Designing an antibody against a topoisomerase zinc finger protein

The target is a DNA topoisomerase type IA zinc finger domain-containing protein from unclassified Chloroflexota, possibly just one domain of it.

Target sequence: MLCPKDGGELVERKTRKGRTFYACSNYPTCDFTSWRKPLPNPCPACGGLLVYGAKQTAQCIKCETKFPLDELPPRDPEKA

The binder is an antibody Fv, numbered sequentially along each chain. Its residues are marked heavy or light.

Starting design: VH: QVQLVQSGAEVKKPGASVKVSCKASGYTFTSYDISWVRQAPGQGLEWMGVISSDGRTNYAQKLQGRVTMTTDTSTSTAYMELRSLRSDDTAVYYCARDEYRLFDVWGQGTTVTVSS VL: DIQMTQSPSSLSASVGDRVTITCRASEDIGKFLSWYQQKPGKAPKLLIYAADILQTGVPSRFSGSGSGTDFTLTISSLQPEDFATYYCQQGYGSPTFGQGTKLEIK

The site spans target strands and loops, including a basic stretch (R13, R16, K17, R19), exposed rings (F21, Y27, P28, W35) and polar residues (T15, T29, D31, T33). All structures and outcomes here are computed, not measured. Each step makes replacements in the best design so far and is compared with it.

1. Q: Would the binder bind better or worse after heavy D33L/D54G and light Y92K? A: Worse, the prediction says. Light Y92 in CDR-L3 had packed against target S34 and W35, while the two heavy aspartates contributed little. Losing the ring may matter, but the variant has no reliable pose to show it.

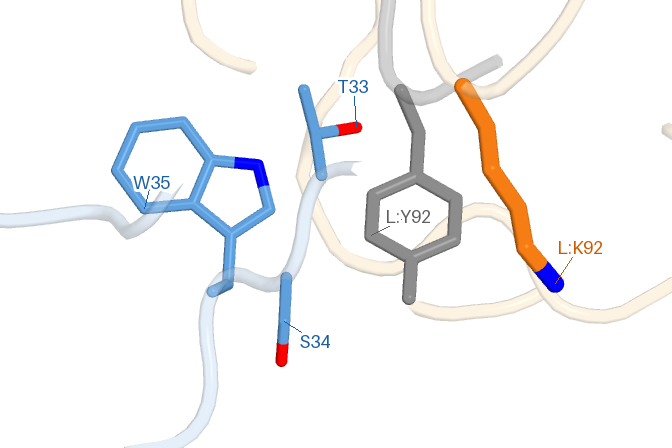
Light Y92K beside target T33, S34 and W35, with the old side chain gray, the new one orange and target residues blue. These views use one predicted model apiece and draw its polar contacts as dashes; the discussion ignores those that don't recur across predictions.

2. Q: Could heavy T57F and light K31F cost the binder some of its grip? A: No, the predicted grip tightens. Light K31 in CDR-L1 had no steady contact, whereas phenylalanine lies against target T15 and R19 and removes a positive charge near a basic patch. Heavy F57 simply keeps the backbone hydrogen bond to target T29, so light F31 is the likelier contributor. Both are carried forward.

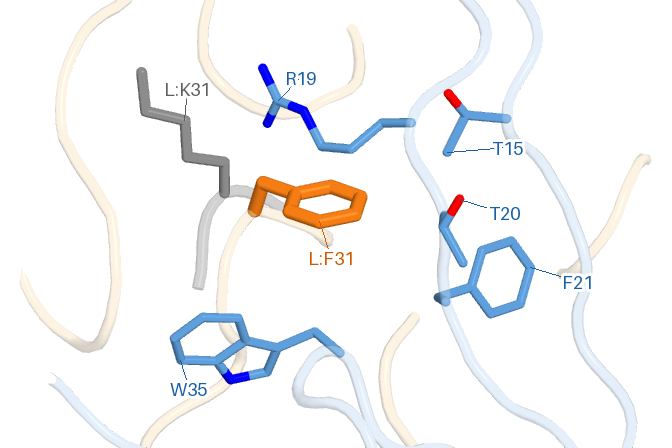
Light K31F with target T15, R19, T20, F21 and W35.

3. Q: Is the variant with heavy F57M/Y100W and light G30F a stronger binder than the best design so far? A: No, it is predicted to be far weaker, with no dependable pose. Heavy Y100 in CDR-H3 had nestled among target R13, F21, A23 and Y27, hydrogen bonding to T33. Tryptophan is bulkier and lacks the hydroxyl, though either other replacement could also be responsible.

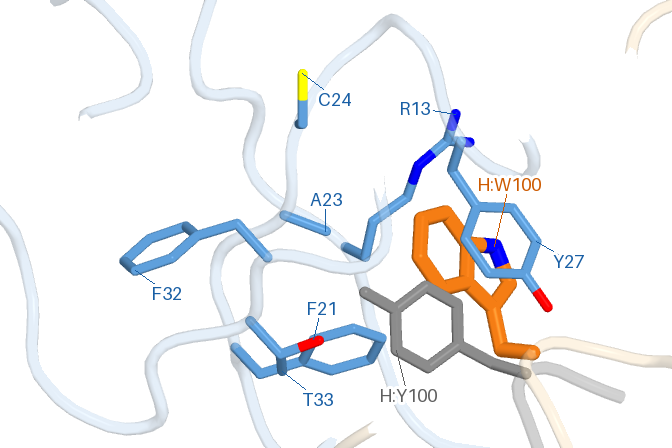
Heavy Y100W amid target R13, F21, A23, Y27 and T33.

4. Q: What happens to binding when the binder carries heavy N58H and light D28W/G30Q? A: Predicted binding deteriorates sharply. Heavy N58 had hydrogen bonded to the backbone of target P28 and T29, and light D28 to target W35, which light G30 only grazed. Larger side chains may crowd these spots, but the pose is too uncertain to tell.

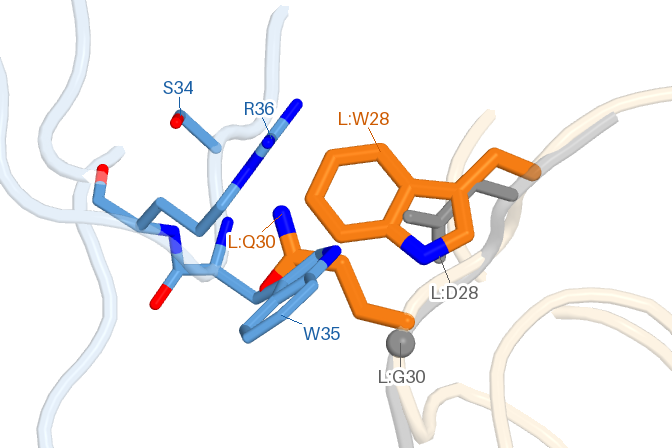
Light D28W/G30Q laid onto the earlier design's pose, near target S34, W35 and R36.

5. Q: True or false: heavy Y100V and light G30F/S94H would cost the binder some binding. A: True, a large loss is predicted, and no convincing pose remains. Valine probably cannot fill the space heavy Y100 occupied. Light S94 had also hydrogen bonded to target D31, and light G30F recurs from step 3, so the blame cannot be assigned.

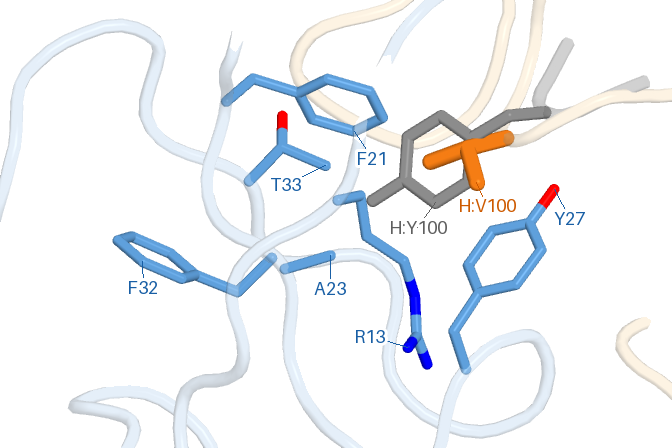
Heavy Y100V amid target R13, F21, A23, Y27 and T33.

6. Q: Would binding be better or worse after heavy E99D/R101K and light Q55E? A: Better, as computed. Light E55 in CDR-L2 turns a hydrogen bond with target R16 into a salt bridge, and heavy D99 keeps its own salt bridge there. Heavy K101 preserves the arginine's contacts with target Y27, D31 and T33, adding a hydrogen bond from its backbone to Y27. Extra negative charge plausibly suits R16, but no replacement is isolated. All three are carried forward.

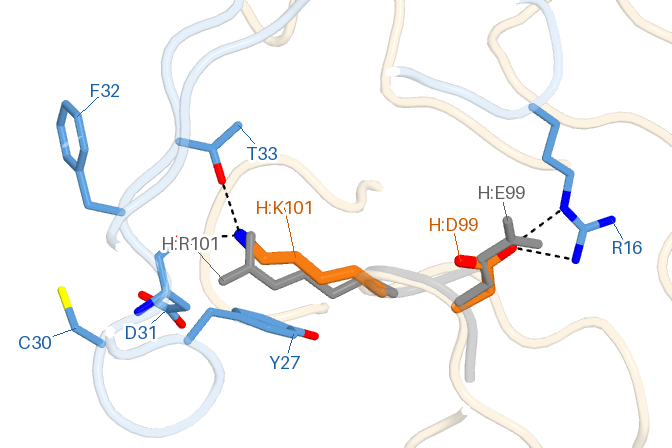
Heavy R101K/E99D with target R16, Y27, D31 and T33.

7. Q: Could heavy K101R and light G30L/Y92Q loosen the grip? A: Yes, the modelled grip loosens greatly, leaving no trustworthy pose. Arginine served at heavy 101 before, which casts more suspicion on the light chain: added bulk at 30, or loss of the ring that lay against target T33, S34 and W35.

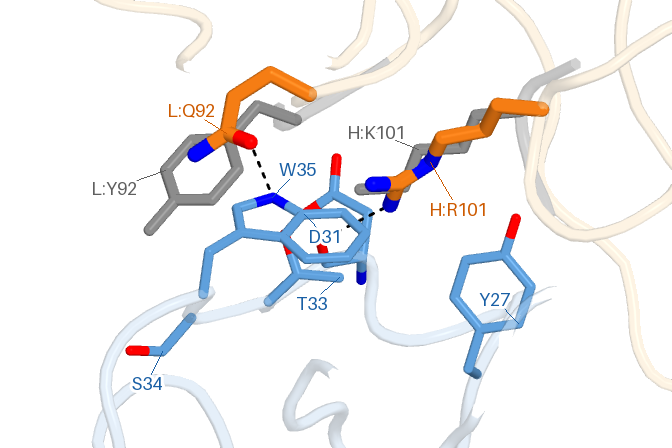
Heavy K101R and light Y92Q with target Y27, D31, T33, S34 and W35.

8. Q: Is the variant with heavy D33L and light Y92L a stronger binder? A: No, it is predicted to be about equivalent. Heavy L33 in CDR-H1 packs against target Y27 and P28, which aspartate only brushed. Light L92 loses the tyrosine's hydrogen bonds but still rests on target T33 and W35. A gain and a loss may cancel, and neither is kept.

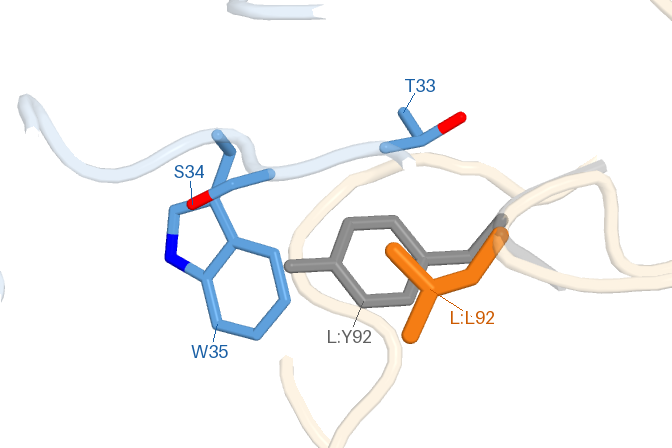
Light Y92L beside target T33, S34 and W35.

9. Q: What happens to binding with light F32L/Y92L? A: It deteriorates in the prediction. Both leucines touch target T33 and W35, but light L32 no longer reaches target F21. That lost aromatic contact is a likely cause, although heavy D33L, which accompanied light Y92L in step 8, is also absent.

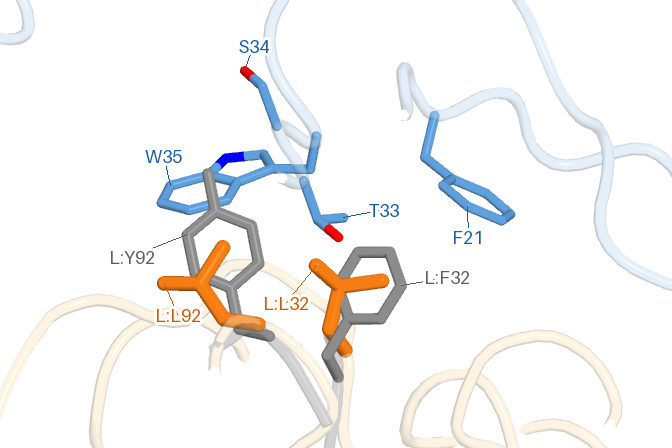
Light Y92L/F32L with target F21, T33, S34 and W35.

10. Q: True or false: heavy R56N/Y100S/K101F would cost some binding. A: True, much of the predicted binding is lost, along with any clear pose. All three original residues had contacted target Y27, heavy R56 by a hydrogen bond to its backbone. Shrinking heavy Y100 and removing both positive side chains probably strips the centre of the interface.

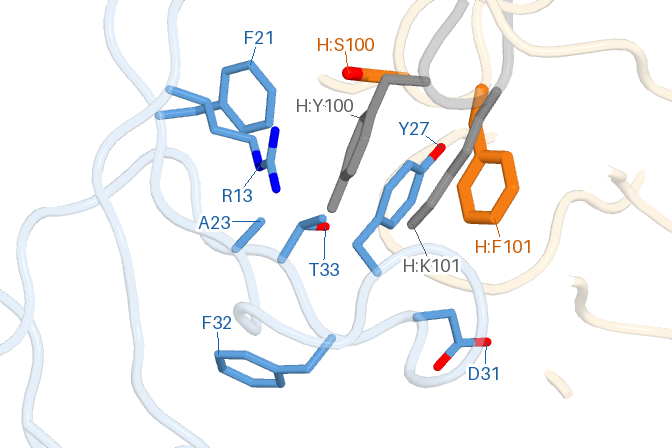
Heavy Y100S/K101F with target R13, F21, A23, Y27, D31 and T33.

11. Q: Would binding be better or worse after heavy F57T and light F31K/Y92K? A: Far worse, by prediction. Heavy T57 keeps the backbone bond to target T29, but light K31 gives up the packing on target T15 and R19, and light K92 scarcely meets the target. The salt bridge from heavy D99 to target R16 also disappears. Lysines seem poor substitutes for these rings.

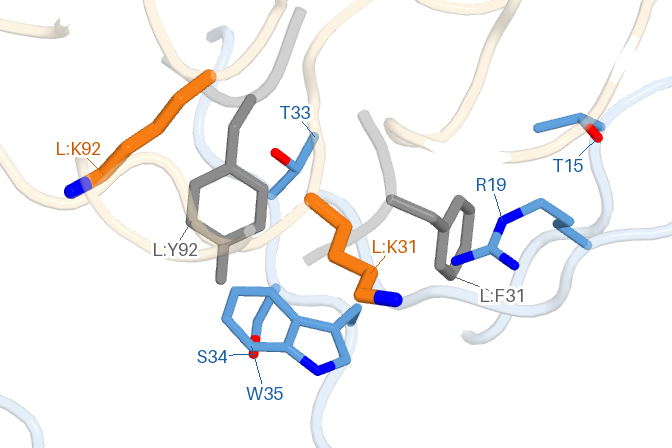
Light Y92K/F31K with target T15, R19, T33, S34 and W35.

12. Q: Could heavy K101V and light Y49F cost some grip? A: Yes, the computed grip is much looser and the pose unresolved. Valine has no side-chain donor to replace the lysine's hydrogen bonds to target T33 and the D31 backbone. That looks more drastic than removing the hydroxyl of light Y49, a framework residue against target R16, but the two are not separated.

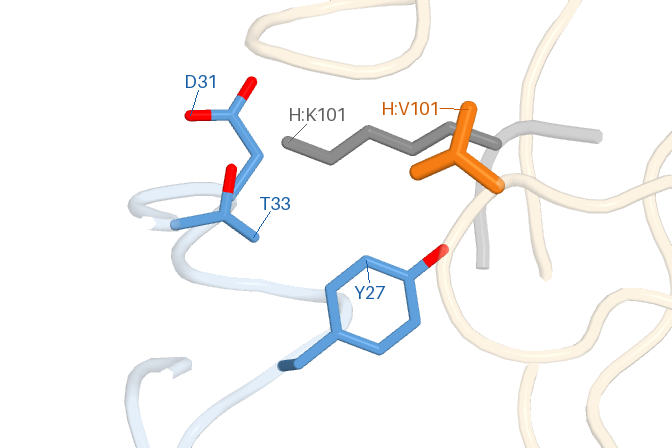
Heavy K101V with target Y27, D31 and T33.

13. Q: Is the variant with heavy L102T and light Y92F a stronger binder? A: No, its predicted binding is about the same. Light F92 retains the backbone bond to target T33 and the packing on T33 and W35, suggesting the hydroxyl is dispensable. Heavy T102 largely withdraws from target R16 at little apparent cost. Neither is kept.

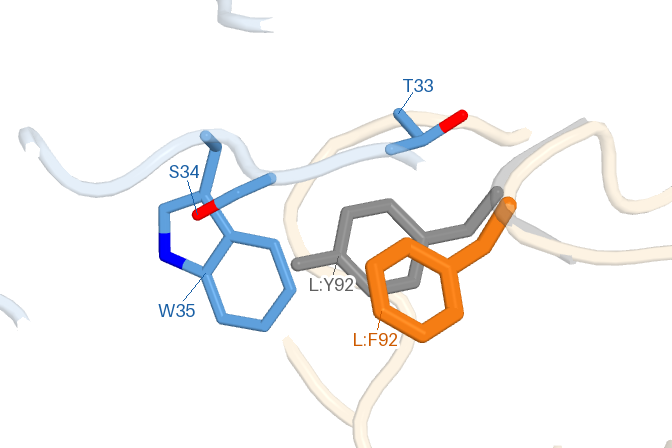
Light Y92F beside target T33, S34 and W35.

14. Q: What happens to binding with heavy V50A/K101R and light Y49F? A: Predicted binding falls steeply, with no reliable pose. Alanine may leave a gap where heavy V50 met target P28. Heavy K101R and light Y49F have each appeared in another large loss, also in company, so the cause stays open.

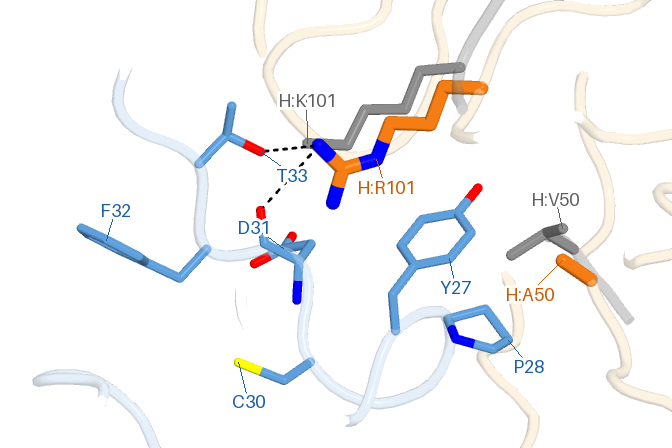
Heavy K101R/V50A with target Y27, P28, D31 and T33.

15. Q: True or false: heavy D98E/Y100T would cost some binding. A: True, the computed loss is large. Heavy E98 gains a hydrogen bond to target Y27, but heavy T100 touches only target F21 and Y27, losing R13, A23 and the hydrogen bonds to F32 and T33. Heavy D99 also loses its salt bridge. Threonine appears too short for the tyrosine's job.

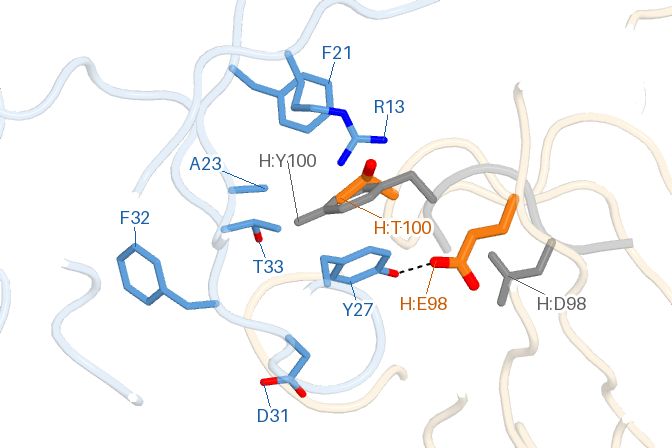
Heavy Y100T/D98E with target R13, F21, A23, Y27, F32 and T33.

16. Q: Would binding be better or worse after heavy D33L/D98T and light I53E? A: Better, the prediction indicates. Light I53 in CDR-L2 only packed on target K17; glutamate keeps that contact, hydrogen bonds to T15 and forms a salt bridge with R19. Heavy L33 again covers target Y27 and P28, while heavy T98, like the aspartate, hardly touches Y27. Charge pairing and nonpolar packing may both help. All three are carried forward.

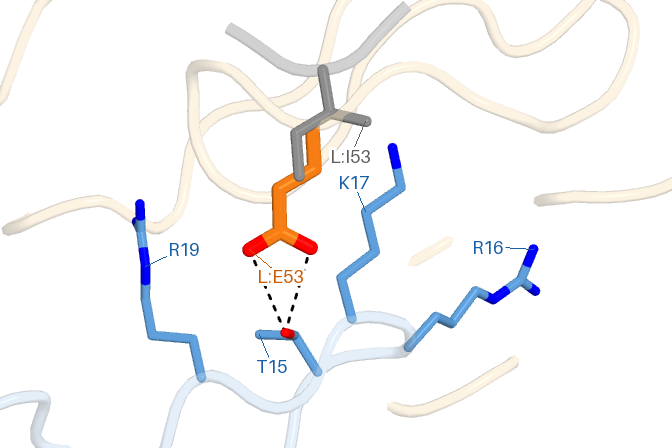
Light I53E with target T15, R16, K17 and R19.

17. Q: Could heavy L33Y/R56T and light Y92D cost some grip? A: Yes, the predicted grip loosens greatly. Heavy Y33 retains the leucine's contacts, but heavy T56 loses the bond to the backbone of target Y27. Light D92 trades packing on target T33 and W35 for hydrogen bonds to T33, while heavy Y100 and K101 lose their bonds to that threonine. The new polar contacts apparently cannot compensate.

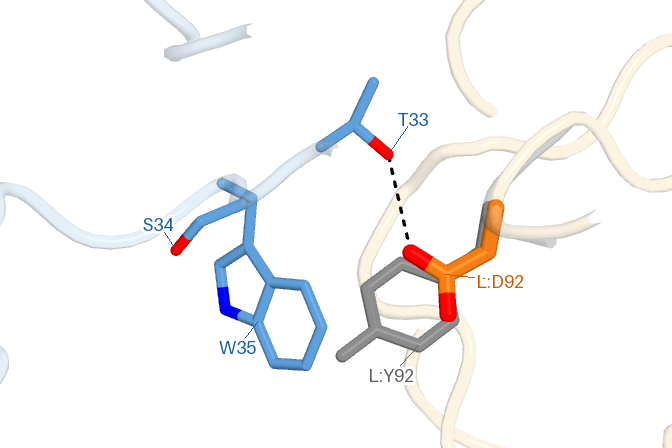
Light Y92D beside target T33, S34 and W35.

18. Q: Is the variant with heavy K101M and light F31K/E53I a stronger binder? A: No, it is modelled as far weaker, without a dependable pose. Methionine has roughly lysine's length but lacks its charged tip. The light replacements remove the ring and the acid that engaged target R19, and any of these losses could contribute.

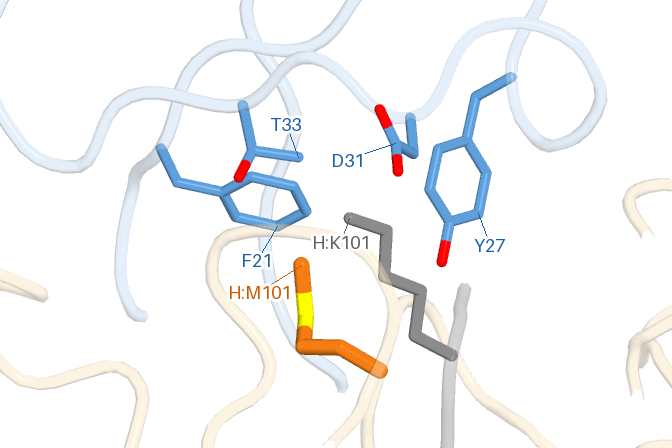
Heavy K101M with target F21, Y27, D31 and T33.

The best design overall comes from step 16 and carries heavy D33L/T57F/D98T/E99D/R101K and light K31F/I53E/Q55E. It is predicted to bind far better than the start, with a confidently modelled interface.

Final design: VH: QVQLVQSGAEVKKPGASVKVSCKASGYTFTSYLISWVRQAPGQGLEWMGVISSDGRFNYAQKLQGRVTMTTDTSTSTAYMELRSLRSDDTAVYYCARTDYKLFDVWGQGTTVTVSS VL: DIQMTQSPSSLSASVGDRVTITCRASEDIGFFLSWYQQKPGKAPKLLIYAADELETGVPSRFSGSGSGTDFTLTISSLQPEDFATYYCQQGYGSPTFGQGTKLEIK

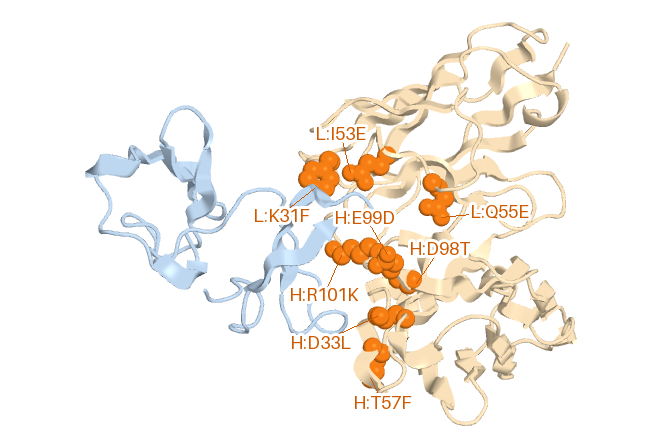
The final complex, with the target pale blue, the binder pale orange and side chains that differ from the start as orange spheres.

What does this target want? Because replacements came in groups, the lessons are inferences. At the centre, the predictions favor tyrosine at heavy 100, among target R13, F21, A23 and Y27, and a long positive hydrogen-bond donor at heavy 101, reaching target D31 and T33. Around target Y27 and P28 they favor nonpolar heavy L33 and V50, with heavy R56 and N58 bonding to the target's backbone.

The basic stretch appears to want acids: heavy D99 and D104 and light E55 for target R16, and light D52 and E53 for target R19. The surface around target W35 favors rings at light 31 and 32, and tyrosine, phenylalanine or perhaps leucine at light 92.

The predictions argue against replacing heavy Y100, putting nonpolar residues at heavy 101, shortening heavy R56, enlarging light G30, or placing lysine, glutamine or aspartate at light 92. Every variant containing one of these changes is predicted to bind worse.